Client: The target is a HicB-like antitoxin of toxin-antitoxin system domain-containing protein from Alphaproteobacteria: MVHYVGIIDGSDDVWGVRIPDIPGAQGGGSTPEEAITSAVAALRDVVSYKRDGGFTIPPASNLADILASGEVGAGEATVMIPLLLDSGRTVRANVTFDAGLLEAIDEAARRSGVTRSAFLASAARAKIAAI

The starting nanobody, numbered sequentially along its chain, is: QVQLVESVGGLVQPGDSLRLSCAASGPTSKSLNMAWFRQVPGKEREFVSHILGKRTTYYADSVEGRFTISRDSAKRTVYLQMNTLAPEDTAAYYCAAARVYSGFIGYPSAYDSWGQGTLVTVSS

A model of the two together, with the target as the first chain:
């Protein structure tokens, strides 16, 4: 299983995780654990987008190189963020939307650089997590 | 509900710097994922920058290298340092916050709290 180095920053109820090898994959939360979970999901989404689009996936740096780079600041910690790609076990589903909402969904997906399906899946995961 | 209070903007000359602040208050047990947006009349709100934690940051291409977002998490205040301002930066600047980070950086609907906006004018 591939892991990327994540860097945890924050305190109290404000936490973030950045991934130096994949700058667009970031996590946030009210605890370090929540921010890590958020970063795992973000890493999956960004890498899936890049792979589906035929873009190169930056290789994971090893922890020793990240520590030597000076990217880890005082009071910050490192964590190994697993790349958990969906297995290709997708199931086709038919859904119905108001036409105006579907246009907004497609525009939001386009601006985010993801497919309609990826946008909807990510939104659904976020909604489920908020319950 | 989280309330967001922005500093007063201003009128500046090209090349000047200006610092905006946004203080968040109100009840929350969740992190505040905070961002800056801007809007020119007649156009959509445009993403400027966001911050997760204390320094997990991301910037729109148009401002990267010139603008810096930072925060004082003890006060729940976020700052936007705007350097090398140009007339193109003239806009109403809005602070935004979300309790849950959805992964959709730069989309206004991802944020559930907004400031009143503050005008920054860079003379042409």
């Amino acid at each position: 299983m591939v892991h990327y180095v994540g860097i945890i920053d924050g305190s109290d109820d404000v936490w973030g995780v950045r991934i130096p090898d994949i700058p667009g994959a970031q996590g946030g939360g009210s605890t370090p654990e929540e921010a890590i979970t958020s970063a795992v999901a973000a890493l999956r989404d960004v890498v899936s987008y890049k792979r589906d689009g035929g873009f190169t996936i930056p290789p994971a740096s090893n922890l020793a190189d990240i520590l030597a780079s000076g990217e880890v600041g005082a009071g910050e910690a490192t964590v190994m963020i697993p790349l958990l790609l969906d297995s290709g076990r997708t199931v086709r589903a038919n859904v119905t939307f108001d036409a105006g909402l579907l246009e907004a969904i497609d525009e939001a997906a386009r601006r985010s650089g993801v497919t309609r399906s990826a946008f909807l899946a990510s939104a659904a995961r976020a909604k489920i997590a908020a319950i | 509900q989280v309330q967001l209070v922005e500093s007063v903007g201003g009128l500046v000359q090209p090349g000047d710097s200006l610092r905006l602040s946004c203080a968040a208050s109100g009840p929350t047990s969740k992190s505040l994922n905070m961002a800056w947006f801007r809007q020119v009349p007649g156009k959509e709100r445009e993403f400027v920058s966001h911050i997760l934690g204390k320094r997990t940051t991301y910037y729109a291409d148009s401002v990267e290298g010139r603008f810096t977002i930072s925060r004082d998490s003890a006060k729940r205040t976020v700052y936007l340092q705007m350097n090398t301002l140009a007339p193109e930066d003239t806009a109403a600047y809005y602070c935004a916050a979300a309790r849950v980070y959805s992964g959709f950086i730069g989309y206004p609907s991802a944020y559930d709290s907004w400031g009143q906006g503050t005008l920054v004018t860079v003379s042409s």

Consultant: All structures and binding effects here come from computation, not measurement.

Client: What happens with F104Y, I105V and Y107N in CDR3?

Consultant: Phe104 starts against the target's Phe119 and Ser122, Ile105 grazes Gly24, and Tyr107 rests on Ala108. This candidate is expected to be a much weaker binder. The pose shifts, and Val105 packs on Gly24, but the other two positions lose their partners. No single substitution can be blamed.

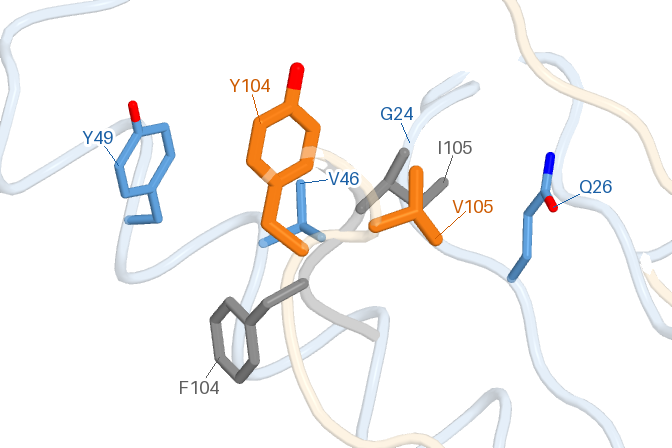
F104Y and I105V with target Gly24, Gln26, Val46 and Tyr49, the old binder laid onto the new pose (old side chains gray, new orange, target blue). These views use one predicted model apiece and draw its polar contacts as dashes; a bond that most other predictions lack is treated as absent in the text.

Client: And N33K in CDR1, with Y101I and Y107R in CDR3?

Consultant: Asn33 brushes the target's Gly28, Tyr101 lightly meets Gln26, Gly28 and Ser38, and Tyr107 lies on Ala108. By the score, little changes, so the starting design remains the baseline. In a shifted pose, Ile101 packs on Gly28 and the binder's Phe104 on Val46, while Lys33 and Arg107 touch little. Gains and losses may cancel.

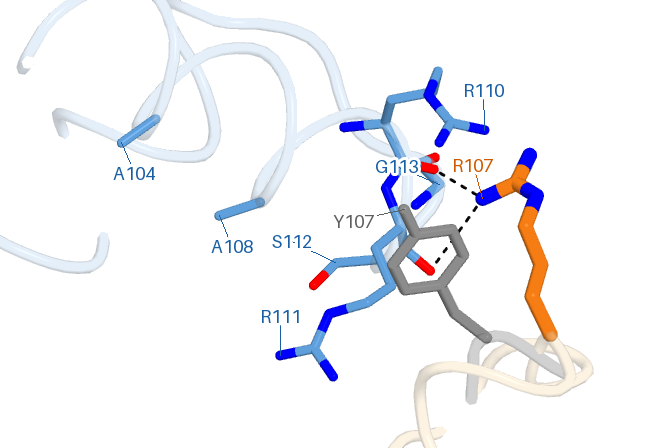
Y107R with target Ala108, Arg110, Arg111 and Gly113.

Client: What about R55K in CDR2?

Consultant: Arg55 forms a salt bridge with the target's Glu76 and hydrogen-bonds to the Glu71 backbone, despite nearby Arg18. Its own backbone bonds to Asp9. The candidate is inferior by the score. Lysine keeps only the Asp9 bond, so positive charge seems insufficient without arginine's reach and multiple hydrogen-bond donors.

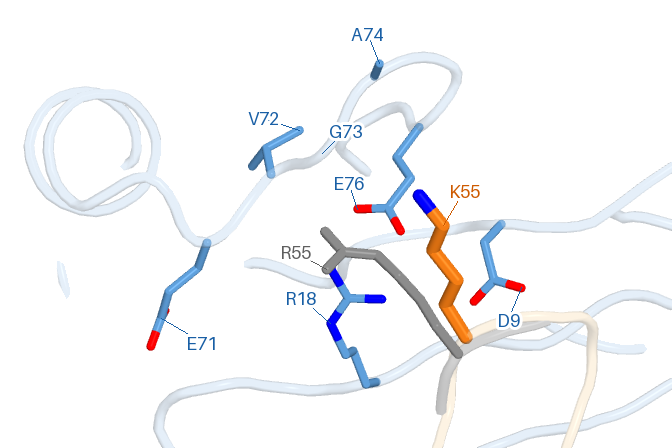
R55K with target Asp9, Arg18, Glu71 and Glu76.

Client: How do Y101F and F104L fare?

Consultant: Tyr101 skims the target's Gln26, Gly28 and Ser38, while Phe104 packs on Phe119 and Ser122. The score is about level, and the baseline stays. Phe101 keeps the light contacts and Leu104 has no steady partner, suggesting that neither the hydroxyl at 101 nor the ring at 104 is essential here.

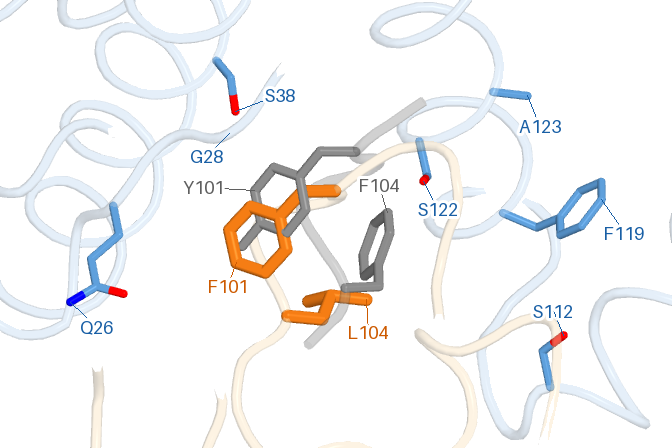
Y101F and F104L with target Gln26, Gly28, Ser38, Phe119 and Ser122.

Client: What does L52S do in CDR2?

Consultant: Leu52 lies across the target strand at Gln26, Gly27 and Gly28. A far weaker binder is expected, and no reliable pose emerges. Glycines leave a strand's backbone exposed, and small, polar serine probably cannot cover that flat surface as leucine does.

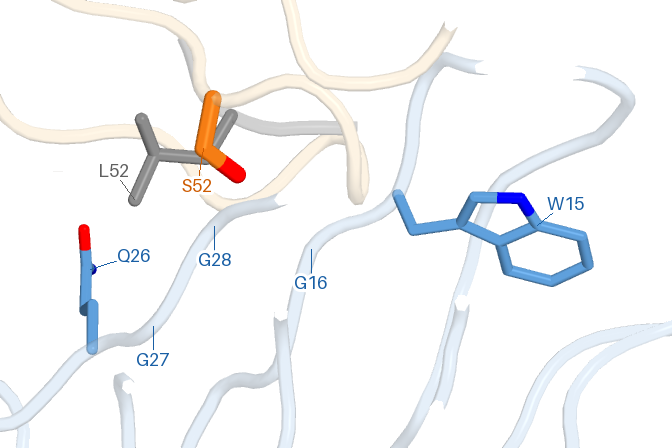
L52S laid onto the earlier pose, with target Gln26, Gly27 and Gly28.

Client: And G53S, next door?

Consultant: Gly53 makes only glancing contact with the target's Asp9, Val14, Trp15 and Gly16. This candidate is superior by the score and becomes the baseline. Ser53 hydrogen-bonds to Asp9 and the Gly16 backbone and packs on Trp15. A small hydroxyl apparently fills a polar gap, outweighing the binder's lost Lys54 contacts with Gly10 and Ser11.

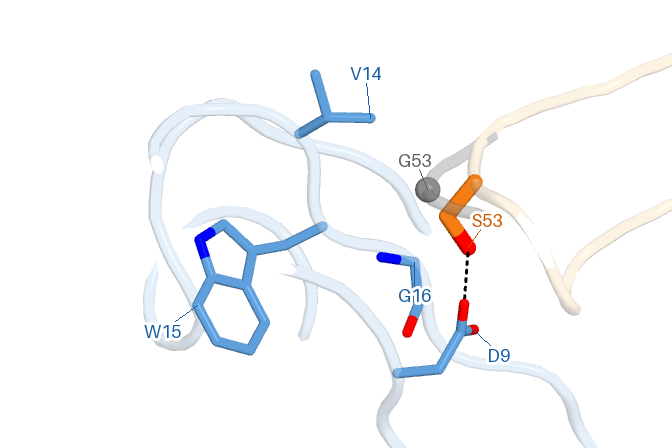
G53S with target Asp9, Val14, Trp15 and Gly16.

Client: What of T28A, L52I and G103S, one in each CDR?

Consultant: Thr28 and Gly103 have no steady partners, while Leu52 covers the target's glycine-rich strand. The candidate is expected to be a stronger binder, and all three substitutions enter the baseline. Ala28 stays free, Ile52 packs on Gly28, and Ser103 meets the target helix at Ala42 and Asp45, hydrogen-bonding to the latter. The binder's framework Glu44 also gains a salt bridge with Arg110. The Asp45 bond is a plausible contributor, but the credit cannot be divided.

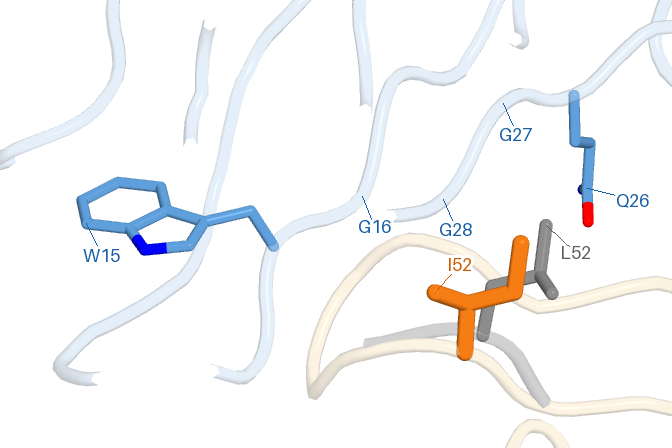
L52I with target Gln26, Gly27 and Gly28.

Client: How about S29A in CDR1, with Y107L?

Consultant: Ser29 has no lasting contact, and Tyr107 now packs on the target's Ser112 and bonds to its backbone. The score barely moves, so neither is kept. Both new residues lack steady partners, and the binder's Glu44 loses its Arg110 salt bridge, though it also escapes the like-charged target Glu107. These peripheral contacts seem dispensable.

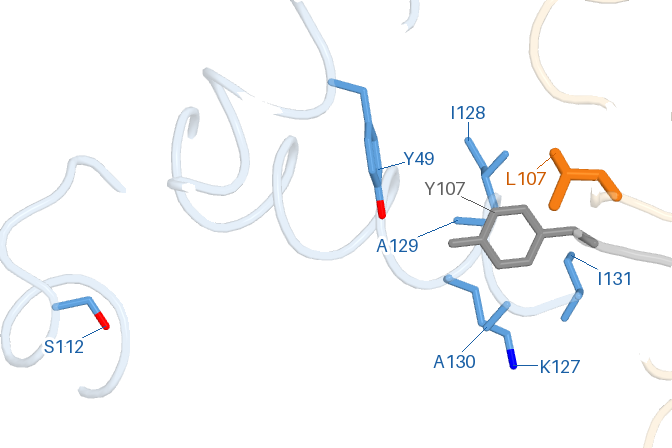
Y107L with target Tyr49, Ser112 and Ile131.

Client: What follows from R55P?

Consultant: Arg55 packs on the target's Asp9, Arg18 and Glu76, alongside its salt bridge and hydrogen bonds. The candidate is far inferior by the score, with no dependable pose. Proline removes the charged side chain and the backbone NH and restricts the loop, probably disrupting the pairing with Asp9.

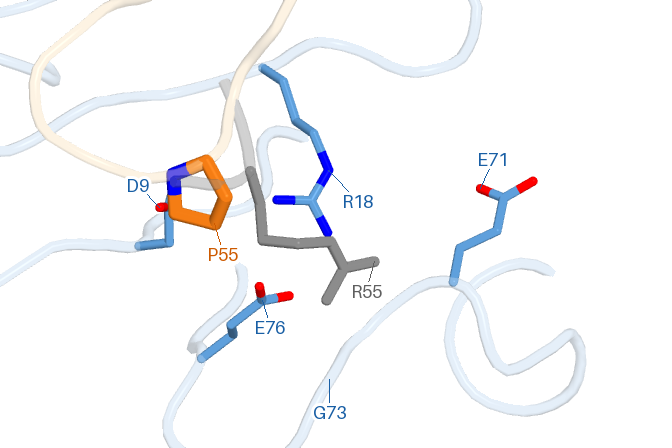
R55P laid onto the earlier pose, with target Asp9, Arg18, Glu71 and Glu76.

Client: And I105L with Y107L?

Consultant: Ile105 just reaches the target's Gln26, and Tyr107 sits on Ser112. Predicted binding is essentially unchanged, and the baseline holds. Neither leucine finds a steady partner, so these positions probably carry little of the interface.

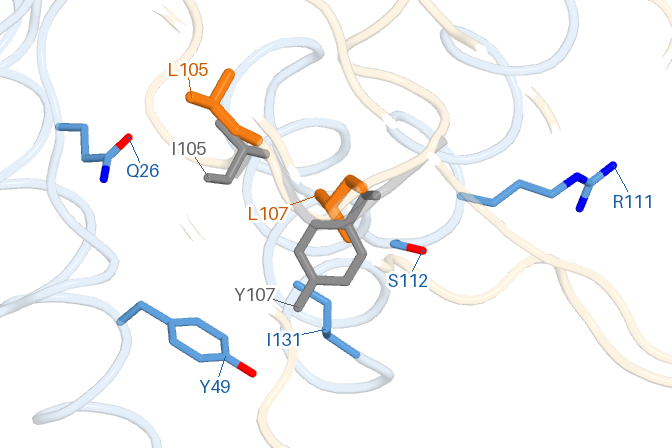
I105L and Y107L with target Gln26, Tyr49 and Ser112.

Client: Suppose Y107L comes with H50Y in CDR2?

Consultant: His50 lightly touches the target's Gln26, while Tyr107 bonds to Ser112. This one is expected to be a weaker binder. Tyr50 still only grazes Gln26, and Leu107 is free. Since Y107L is tolerated in other pairings, suspicion falls on the larger ring at 50, though the contacts do not show why.

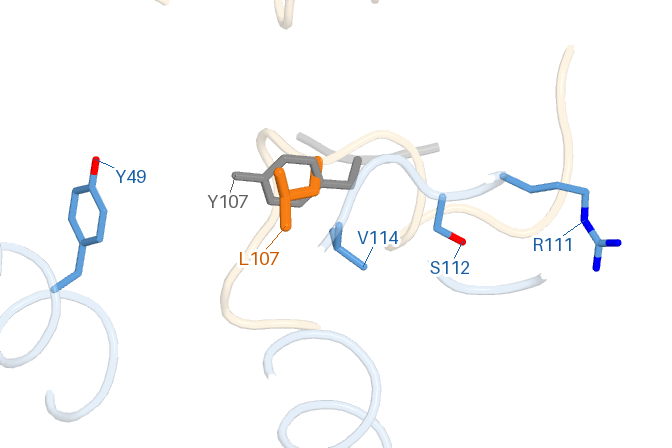
Y107L with target Tyr49, Arg111, Ser112 and Val114.

Client: What about K54R and Y58F in CDR2?

Consultant: Lys54 bonds to the target's Asp9 through its backbone, and Tyr58 packs on Pro23 and Gly24. The candidate is comparable by the score and is not adopted. Both interactions survive, presumably because one needs only the main chain and the other a ring without its hydroxyl.

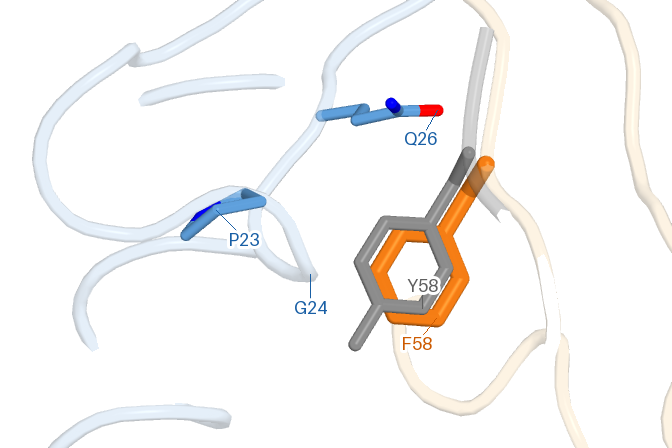
Y58F with target Pro23, Gly24 and Gln26.

Client: How does R55F compare?

Consultant: Arg55 links the target's Asp9, Glu71 and Glu76, close to Arg18. With phenylalanine, a weaker binder is expected. Phe55 packs on Asp9 and Glu76, and its backbone bonds to Asp9 and Arg18, but the salt bridge and Glu71 bond vanish. Packing and relief from Arg18's charge apparently cannot replace them.

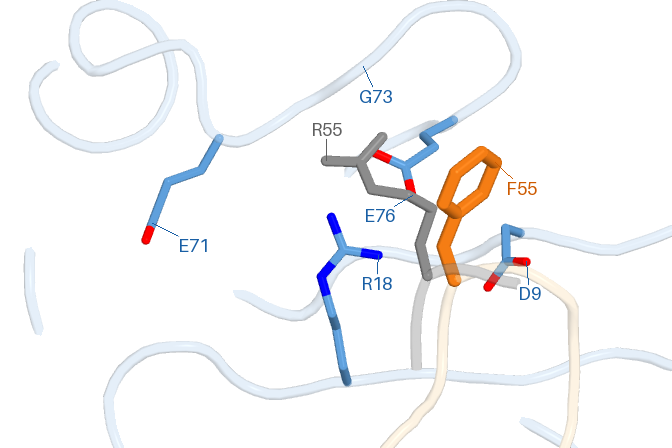
R55F with target Asp9, Arg18, Glu71 and Glu76.

Client: And S29A, K54P and Y107L together?

Consultant: Ser29 is free, Lys54's backbone bonds to the target's Asp9, and Tyr107 contacts Ser112. The score shows no real difference, leaving the baseline in place. Ala29 and Leu107 have no steady partners. Pro54 only brushes Asp9, but the binder's Ser53 now packs there, perhaps compensating. Position 54 seems much more forgiving than 55.

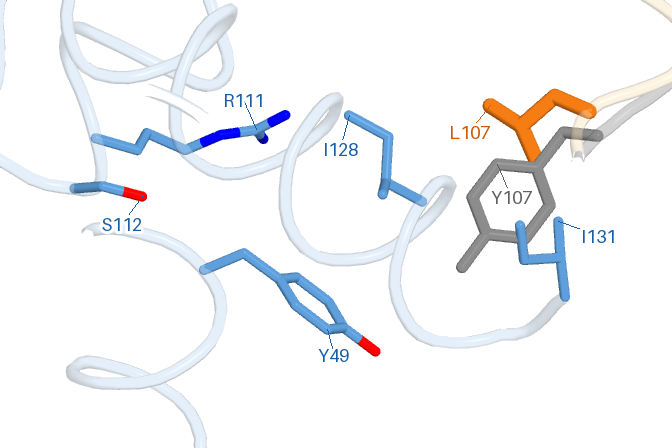
Y107L with target Tyr49, Arg111, Ser112 and Ile131.

Client: What do T56E in CDR2 and Y101S do?

Consultant: Thr56 hydrogen-bonds to the target's Asp9 and nestles against Gly16, Arg18 and Gln26, while Tyr101 covers Gly28 and Gly29. By the score, the pair is greatly inferior. The binder docks differently, with Glu56 forming a salt bridge to the target's Lys50 and Ser101 bonding to the Gly24 and Gln26 backbone. A longer, negative side chain may be unwelcome beside Asp9, though losing the tyrosine could also matter.

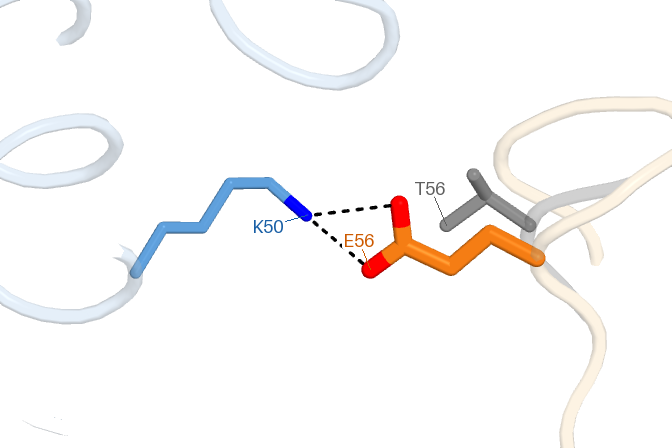
T56E with target Lys50, the old binder laid onto the new pose.

Client: What about I52F, Y101H and S103D?

Consultant: Ile52 rests on the target's Gly28, Tyr101 on Gly28 and Gly29, and Ser103 bonds to Asp45. The candidate is expected to be a much weaker binder, and its pose is uncertain. Phenylalanine might crowd the strand and aspartate might repel Asp45, but neither effect is isolated from the other or from Y101H.

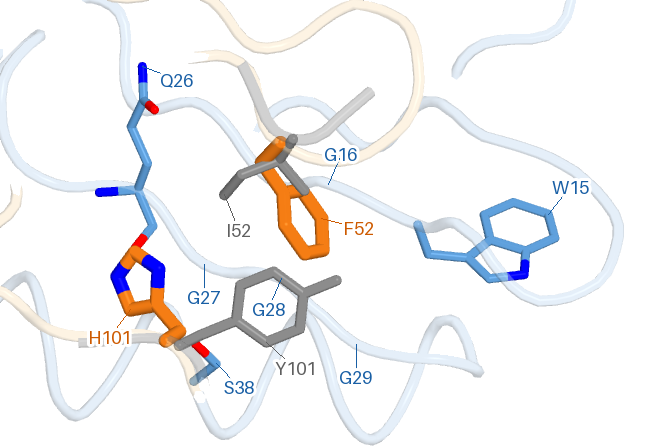
I52F and Y101H laid onto the earlier pose, with target Gln26, Gly27, Gly28 and Gly29.

Client: And G106T with Y107L in CDR3?

Consultant: Gly106 has no steady partner, and Tyr107 lies against the target's Ser112. The candidate is superior by the score and becomes the baseline. Neither new residue makes steady contact, yet the binder's Leu32 gains packing on Gly29, His50 bonds to Gln26, and Ser53 packs on Asp9. Threonine may stiffen the loop and help seat the binder, but it never appears without Y107L.

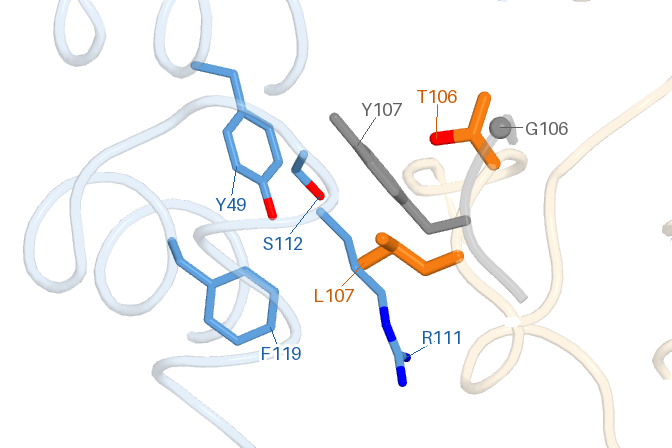
G106T and Y107L with target Tyr49, Arg111, Ser112 and Phe119.

Client: Which design is best overall?

Consultant: That one, carrying T28A, L52I, G53S, G103S, G106T and Y107L. It is expected to be a far stronger binder than the starting design, with a confidently modelled interface: QVQLVESVGGLVQPGDSLRLSCAASGPASKSLNMAWFRQVPGKEREFVSHIISKRTTYYADSVEGRFTISRDSAKRTVYLQMNTLAPEDTAAYYCAAARVYSSFITLPSAYDSWGQGTLVTVSS

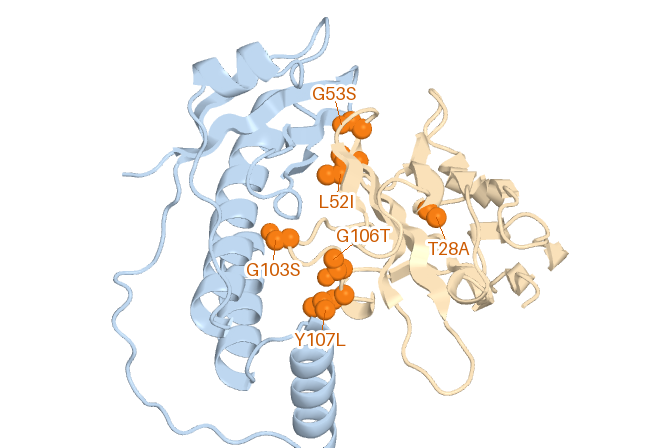
The final complex, target pale blue and binder pale orange, with side chains that differ from the start as orange spheres.

Client: So what does this target want from a binder?

Consultant: The predictions favor a CDR2 fitted against the target's strands. Position 52 suits leucine or isoleucine over Gly28. Ser53 and Thr56 offer small hydroxyls to Asp9, and Arg55 reaches Glu71 and Glu76. His50 and the Thr57 backbone bond to Gln26, and an aromatic ring at 58 covers Pro23 and Gly24.

In the best model, CDR3 adds a helical contact, with Ser103 bonding to the target's Asp45 and Phe104 packing on Asp45, Tyr49 and Ala126. Binder positions 29, 54, 105 and 107 look more flexible in what they accept.

The predictions argue against serine at 52 and against lysine, phenylalanine or especially proline at 55. With less certainty, because they come in combinations, they also disfavor large rings at 50 and 52, and acidic side chains at 56 and 103, which face the target's own aspartates.